Interviewer: This site mixes greasy side chains with acidic ones, so a binder has to cover the first without stranding the second away from water. The target is a response regulatory domain-containing protein from Bacteroidota.

Target sequence: MKKGKVILIVDDNLNFVDRMISLLEEEANISHTVVATDFEEAKIQLNLENPDVVLLDINLPGKNGIEILKHIREKNYQCEVIMITNHFDEYYRQQCFDLGAKHFIDKSNDFGKVPSIIRESAVAN

Starting nanobody, numbered sequentially along the chain: QVQLQESGGGLVQAGGSLRLSCAASGNKFLLLVMGWYRQAPGKEREFVAAINEPGRTYYADSVKGRFTISRDNAKNTVYLQMNSLKPEDTAVYYCASASRLYWGQGTQVTVSS

Structure prediction before any mutation:
Amino acid sequence: MKKGKVILIVDDNLNFVDRMISLLEEEANISHTVVATDFEEAKIQLNLENPDVVLLDINLPGKNGIEILKHIREKNYQCEVIMITNHFDEYYRQQCFDLGAKHFIDKSNDFGKVPSIIRESAVAN
Amino acid sequence: QVQLQESGGGLVQAGGSLRLSCAASGNKFLLLVMGWYRQAPGKEREFVAAINEPGRTYYADSVKGRFTISRDNAKNTVYLQMNSLKPEDTAVYYCASASRLYWGQGTQVTVSS
């Protein structure tokens, strides 16, 4: 069959990143996980790793996660974007979907759903 | 846990060359993407180059064509070959792993005119 998915986590909260990596390490369908903590690092990882799925926080230092989502759209990267954030503003949520995000989930309440969302991703690799 | 140690910095004339090395150890999954950043006095730390485990590379525009990043996976060592150096390349150069989660101590590069 095909290789496992490459996951990019974009979040500056290192405790959250560590928890997510630990959660995802158990998934047979994941090849590996890479991390970015701001916009510039996200651009590096998108180019270098060509990830299949991006877990994207809005609240980042400097340019926020919506700017990264715009960059993904503008550069036509073929990845599924999952917004995972504690920043629940209905206008932001709609903006993210308009920009092509596939999911918008609560960092605290929906953390455990991330493996199943990744398993159901239609992005081929 | 990751440990990173840079070496190879020094003083060099404009137009000259230096080769930086970064010896890495620790959790191999945190060493899949390695890179170099630099920070000049009074400026923000900026990206220079990155390399992933199979050897795909990515460069900042300011160094393309002059700098080459490479790695030796058997030695867990990442290199930065810096050619055609300019005074504006003067900075402390930092090795980084897992994007920017782990940093070395830095090595000074000074390019005199």
């Amino acid at each position: 069959m095909k290789k496992g998915k490459v996951i990019l986590i974009v979040d500056d909260n290192l405790n959250f990143v560590d928890r997510m990596i630990s959660l995802l390490e158990e998934e047979a369908n994941i090849s590996h996980t890479v991390v970015a903590t701001d916009f510039e690092e996200a651009k590096i990882q998108l180019n270098l790793e060509n990830p299949d799925v991006v877990l994207l926080d809005i609240n980042l230092p400097g340019k926020n996660g919506i700017e990264i989502l715009k960059h993904i759209r503008e550069k036509n990267y073929q990845c599924e974007v999952i917004m995972i954030t504690n920043h629940f503003d209905e206008y932001y949520r709609q903006q993210c979907f308009d920009l092509g995000a596939k999911h918008f989930i609560d960092k605290s309440n929906d953390f455990g759903k991330v493996p199943s969302i990744i398993r159901e991703s239609a992005v081929a690799n | 846990q990751v440990q990173l140690q840079e070496s190879g910095g020094g003083l060099v004339q404009a137009g000259g060359s230096l080769r930086l090395s970064c010896a890495a150890s620790g959790n191999k999954f945190l060493l899949l993407v390695m890179g170099w950043y630099r920070q000049a006095p009074g400026k923000e730390r900026e990206f220079v180059a990155a390399i992933n485990e199979p050897g795909r590379t990515y460069y900042a525009d300011s160094v393309k064509g002059r700098f080459t990043i490479s790695r030796d996976n058997a030695k867990n060592t990442v290199y930065l070959q810096m050619n055609s150096l300019k005074p504006e390349d003067t900075a402390v150069y930092y090795c980084a792993s897992a994007s920017r989660l782990y940093w070395g101590q830095g090595t000074q590069v000074t390019v005199s005119s």

What are we working with?

Designer: Every structure and binding effect here is computed from modelled interfaces, and none is measured. The site spans helices and strands. At the start, the binder's CDR1 and CDR2 meet target H32, V34 and the helix from I44 to E49, framework F47 rests on target I44, and CDR3 reaches target L14, V35, E41 and Q45.

Interviewer: In the binder's CDR2, N52 hydrogen-bonds to target E49 and the L48 backbone, while Y58 lies against target I44 and N47. Is binding worse or better with N52->I + Y58->L?

Designer: Far worse, by prediction, and no reliable pose emerges. Isoleucine's side chain cannot make those hydrogen bonds, which may matter, though Y58 changes too.

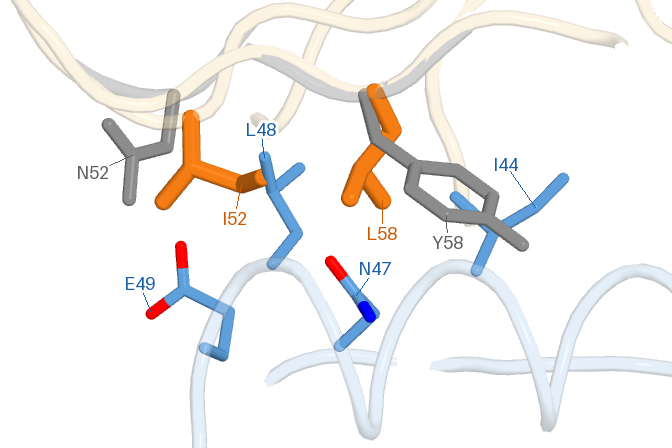
N52->I + Y58->L near target I44, N47, L48 and E49, with old side chains gray, new ones orange and target residues blue. These views use one predicted model apiece and draw its polar contacts as dashes; the discussion ignores those that don't recur across predictions.

Interviewer: Binder V33, in CDR1, contacts target V34, L48 and E49, and binder R56 bonds to the target N47 backbone and leans on L48. What is the impact of V33->L + R56->N + Y58->E?

Designer: Predicted binding strength decreases. The model finds no convincing placement, so there are no contacts to tell the three mutations apart.

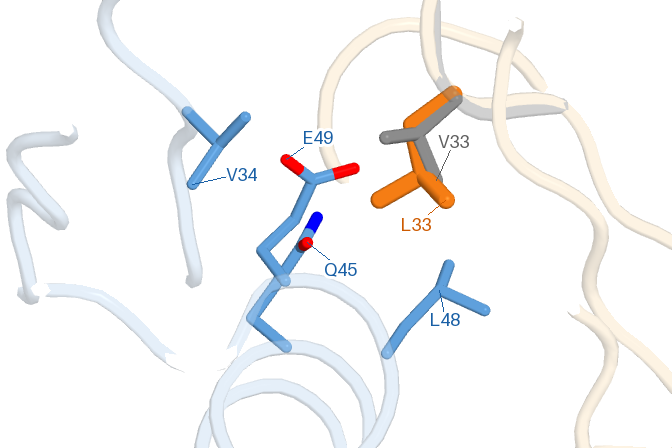
V33->L beside target V34, Q45, L48 and E49.

Interviewer: Binder S99, in CDR3, hydrogen-bonds to target Q45 and the V35 backbone. With Y58 again giving up its ring, does Y58->E + S99->Q raise binding?

Designer: It does in the prediction, and this becomes the running best. Binder E58 lies against target I44 and L48, presumably using its carbon stem, and Q99 reaches target I21. Either mutation could supply the gain.

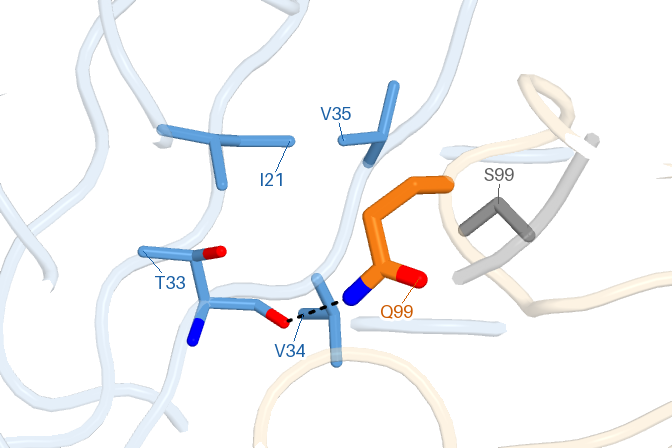
S99->Q with target I21, T33, V34 and V35.

Interviewer: Binder F29 now rests on target E25 and S31 through T33, while binder R100 salt-bridges target E41 and bonds to T37. N52 keeps its bonds. Would you expect F29->N + N52->Y + R100->N to destabilise the complex?

Designer: Yes, severely, and the model loses any dependable pose. Three sets of contacts are disturbed together, so the cause stays open.

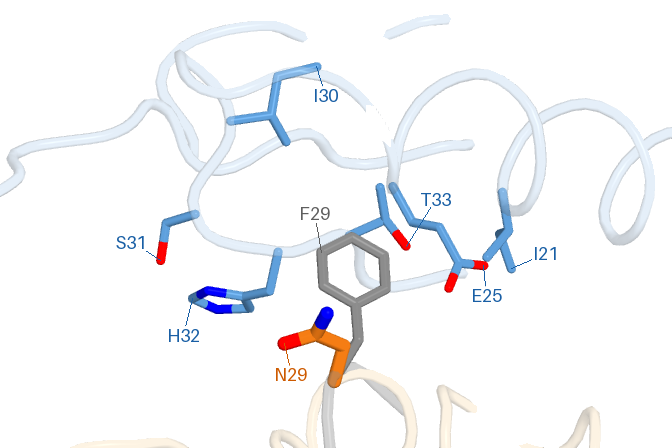
F29->N near target I21, E25, I30, S31, H32 and T33.

Interviewer: Binder T57 grazes target L48, and E58 covers target I44 and L48. Does T57->Q + E58->D + R100->L bind worse or better?

Designer: Worse, as modelled. Binder Q57 still only grazes, the shorter D58 loses target I44, and L100 touches target E41 with no salt bridge. Binder V33 also loses target V34, and R56 a bond to the target L48 backbone. Lost reach and lost charge are both plausible costs.

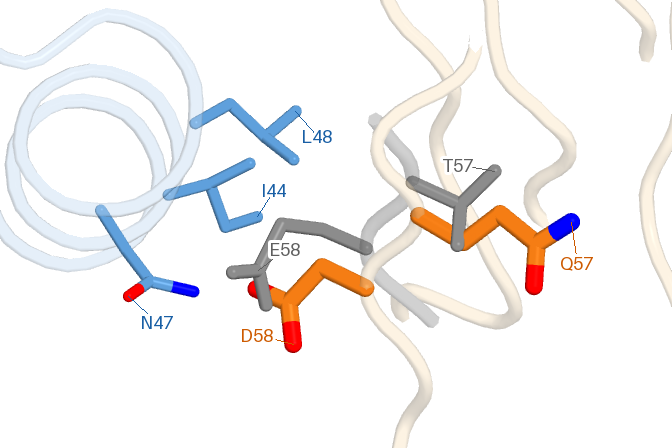
T57->Q and E58->D beside target I44, N47 and L48.

Interviewer: Binder F29 still lies by target H32, and V33 against target V34 and E49. What does F29->Y + V33->L do?

Designer: Computed binding strength falls sharply, with no trustworthy pose. Both mutations look conservative, but each adds size, which a snug interface may not accommodate.

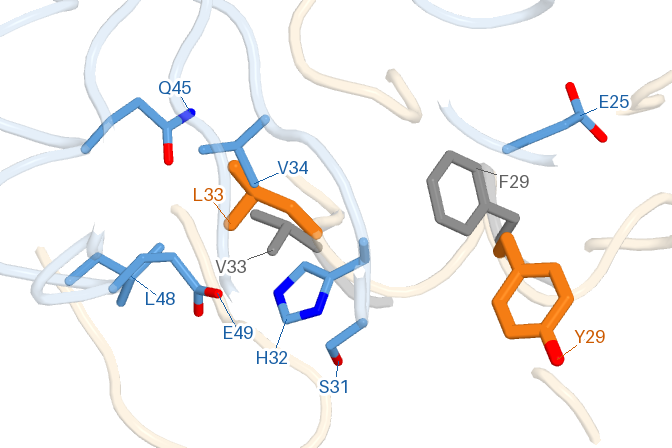
F29->Y + V33->L among target E25, S31, H32, V34, Q45, L48 and E49.

Interviewer: Binder L30 brushes target I21, and binder L32 rests on target H32. Changing the polar contacts at 52 and 100 as well, does L30->F + L32->F + N52->S + R100->Y raise binding?

Designer: It doesn't; it is predicted to lower it. Binder F30 finds no lasting partner, and F32 stays on target H32. S52 hardly reaches target L48 and E49, while Y100 contacts target T37 and E41, hydrogen-bonding to the latter. Losing the bonds at 52 and the salt bridge probably outweighs anything the rings add.

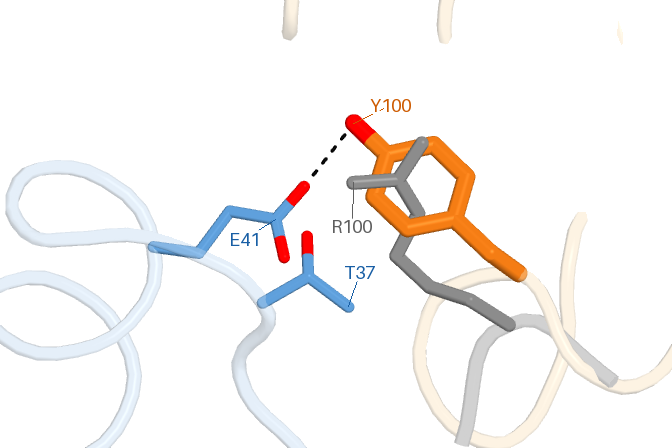
R100->Y with target T37 and E41.

Interviewer: Binder N27 skims target E25, and A98 skims target V35 and Q45. F29 and L32 both contact target H32. Would N27->K + F29->T + L32->E + A98->L destabilise the complex?

Designer: No, it is likely stabilised, and all four mutations enter the running best. Binder K27 and T29 have no steady contact, and E32 only brushes target H32. But L98 makes a backbone-to-backbone hydrogen bond with target V35. Binder R100 leaves target E41 for D18 and I21, and framework Y37 now meets target E41. I infer that a better-seated CDR3 offsets the lost CDR1 contacts.

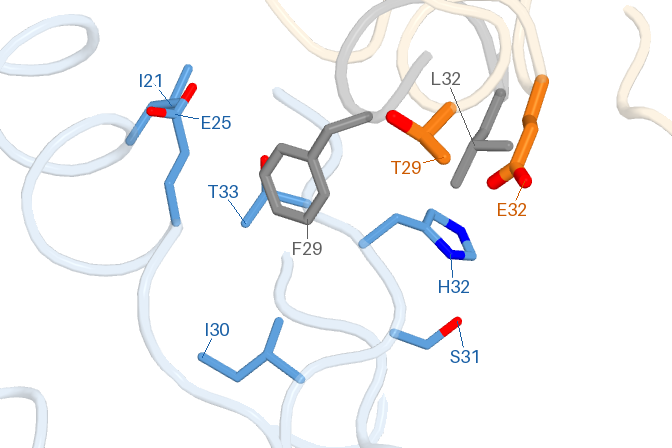
F29->T and L32->E near target I21, E25, I30, S31, H32 and T33.

Interviewer: Binder R100 now bridges target D18 and E25 across I21, and Y59 lightly touches target I44. Is binding worse or better with Y59->W + R100->K?

Designer: Neither; the prediction is about unchanged, so the running best stands. W59 remains peripheral, and K100 keeps target I21 without the salt bridges. Perhaps a long, positive side chain suffices there.

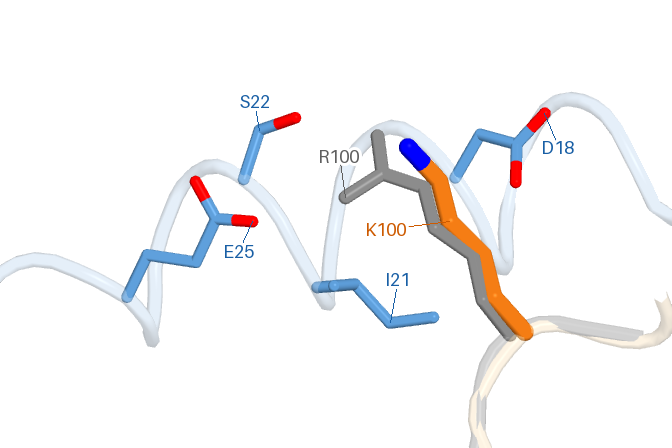
R100->K with target D18, I21, S22 and E25.

Interviewer: Binder A50 and T57 each just brush target L48. What is the impact of A50->K + T57->N?

Designer: A large decrease in predicted binding, and no settled pose. Lysine may force bulk and charge into a small space beside a hydrophobic residue, though it isn't tested alone.

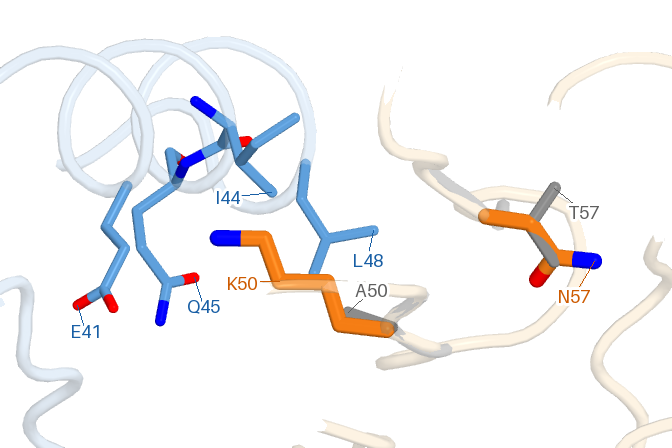
A50->K + T57->N near target E41, I44, Q45 and L48.

Interviewer: Binder V33 meets target V34 and E49, and L101 meets target V35. Does V33->P + L101->I raise binding?

Designer: No, modelled binding drops. Both new residues keep the same partners, although binder Y37 loses target E41. The contacts explain little; proline might strain the backbone.

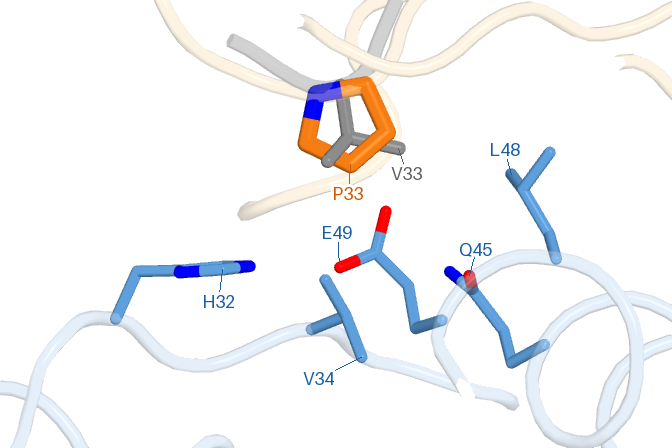
V33->P with target H32, V34, Q45, L48 and E49.

Interviewer: Binder A50 sits at the edge of target L48, E58 against I44 and L48, and L98 bonds to the target V35 backbone. Would A50->R + E58->L + L98->P destabilise the complex?

Designer: Yes, the predicted loss is large, with no credible pose. Position 50 again takes a long, charged residue, and proline lacks the backbone NH that the bond at 98 may need.

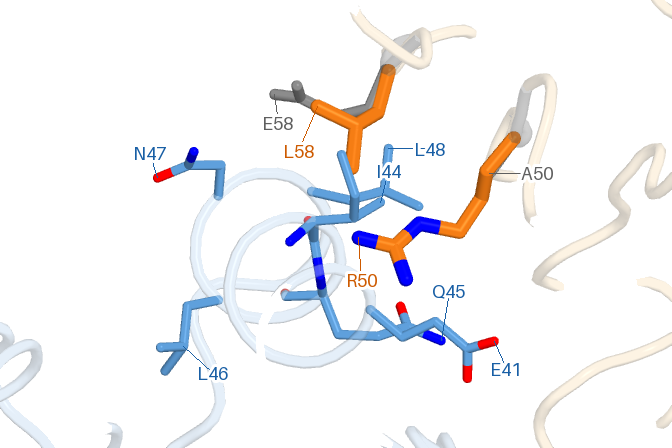
A50->R and E58->L near target E41 and I44 through L48.

Interviewer: Binder N52 bonds to target E49 and the L48 backbone, and R56 to the target N47 backbone. Worse or better with N52->A + R56->H?

Designer: Much worse, the model says. A52 keeps a nonpolar contact with target L48, which H56 merely grazes. Those hydrogen bonds are all gone, suggesting that they anchor CDR2 at the end of the helix.

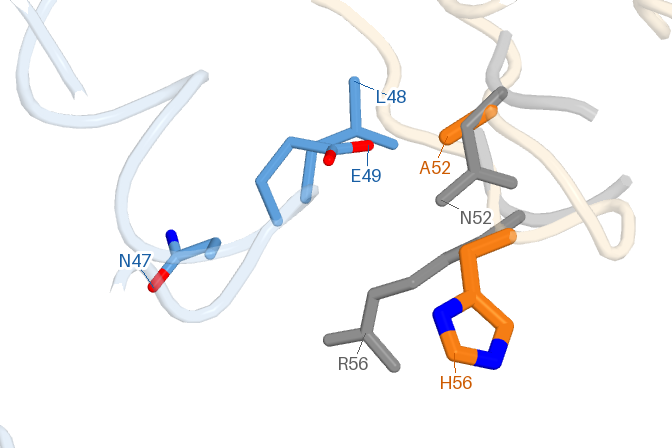
N52->A + R56->H beside target N47, L48 and E49.

Interviewer: Binder N52 holds target L48 and E49, L98 holds V35, and R100 holds D18 and E25. What does N52->S + L98->A + R100->S do?

Designer: Predicted binding strength decreases greatly, and the pose shifts. Binder S52 and A98 touch target L48 and V35 without hydrogen bonds, and S100 bonds to target E41. CDR1 gains contacts, including a salt bridge from K27 to target E25, but binder Y37 and L101 lose theirs. The gains apparently cannot replace the anchors.

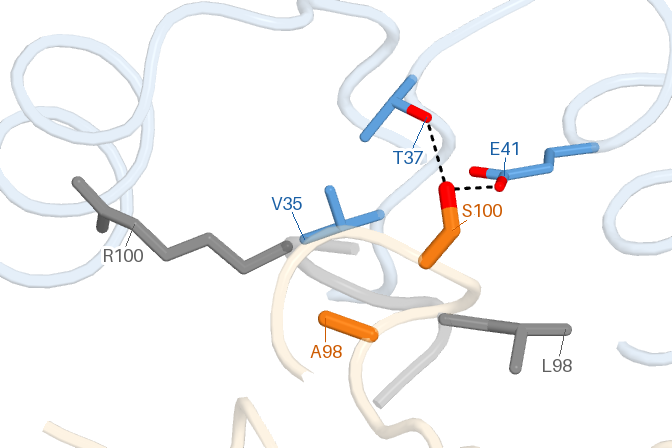
L98->A and R100->S with target V35, T37 and E41.

Interviewer: Binder T29 has no steady partner, V33 contacts target V34 and E49, and R56 bonds to the target N47 backbone. Does T29->Y + V33->L + R56->N raise binding?

Designer: It doesn't; the computed fall is steep. In a shifted pose, binder Y29 contacts target V17, I21 and V35 and bonds to D18, L33 moves to target I44 and Q45, and N56 only skims target L48. Binder N52 loses its bond to that leucine's backbone, and E32 approaches the like charge of target E49. The new contacts seem to come at CDR2's expense.

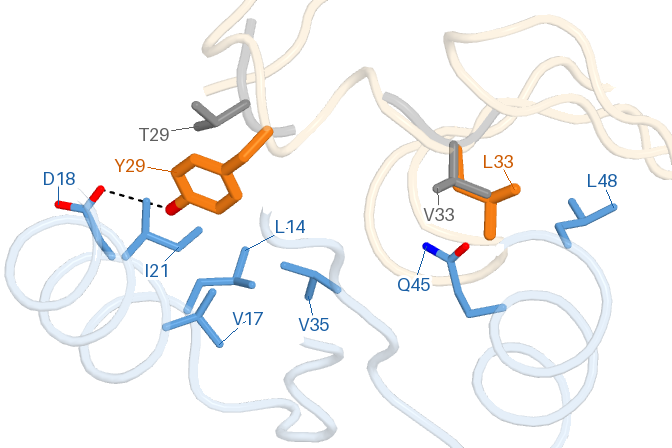
T29->Y and V33->L among target L14, V17, D18, I21, V35, Q45 and L48.

Interviewer: Binder K27 and E53 make no lasting contact, and E32 brushes target H32. Would K27->N + E32->K + E53->R destabilise the complex?

Designer: No, it is likely stabilised, and this becomes the running best. Binder K32 settles against target H32, while N27 and R53 have no steady partner. The extra net positive charge may suit this acidic surface, although no single mutation can take the credit.

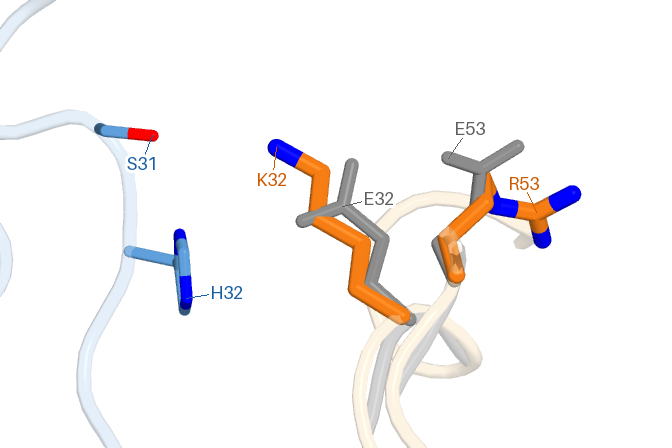
E32->K and E53->R near target S31 and H32.

Interviewer: Which design is best overall?

Designer: That one, which is predicted to bind far better than the start, with a confidently modelled interface. It carries F29->T + L32->K + E53->R + Y58->E + A98->L + S99->Q, and position 27 is back to asparagine.

Its sequence: QVQLQESGGGLVQAGGSLRLSCAASGNKTLLKVMGWYRQAPGKEREFVAAINRPGRTEYADSVKGRFTISRDNAKNTVYLQMNSLKPEDTAVYYCASLQRLYWGQGTQVTVSS

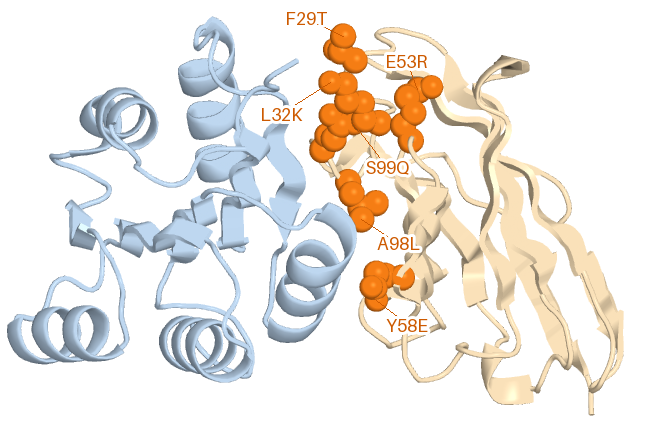
The final complex, with the target pale blue, the binder pale orange and side chains that differ from the start as orange spheres.

Interviewer: So what does this target want from a binder?

Designer: The predictions favor hydrogen bonds at the end of the target's helix, from binder N52 to L48 and E49, and from binder R56 to the N47 and L48 backbone. Around them they favor compact V33 against target V34, aromatic F47 on target I44, and glutamate at 58, long enough to span target I44 and L48.

In CDR3 they favor L98 pairing with the target V35 backbone, L101 alongside, and a long, positive residue at 100 over target I21, near D18 and E25. Lysine at 32 and arginine at 53 also seem to suit.

They argue against replacing N52 or R56, leucine or proline at 33, and long, charged residues at 50. Every such variant fares worse, but always with other mutations present, so these cautions remain inferences.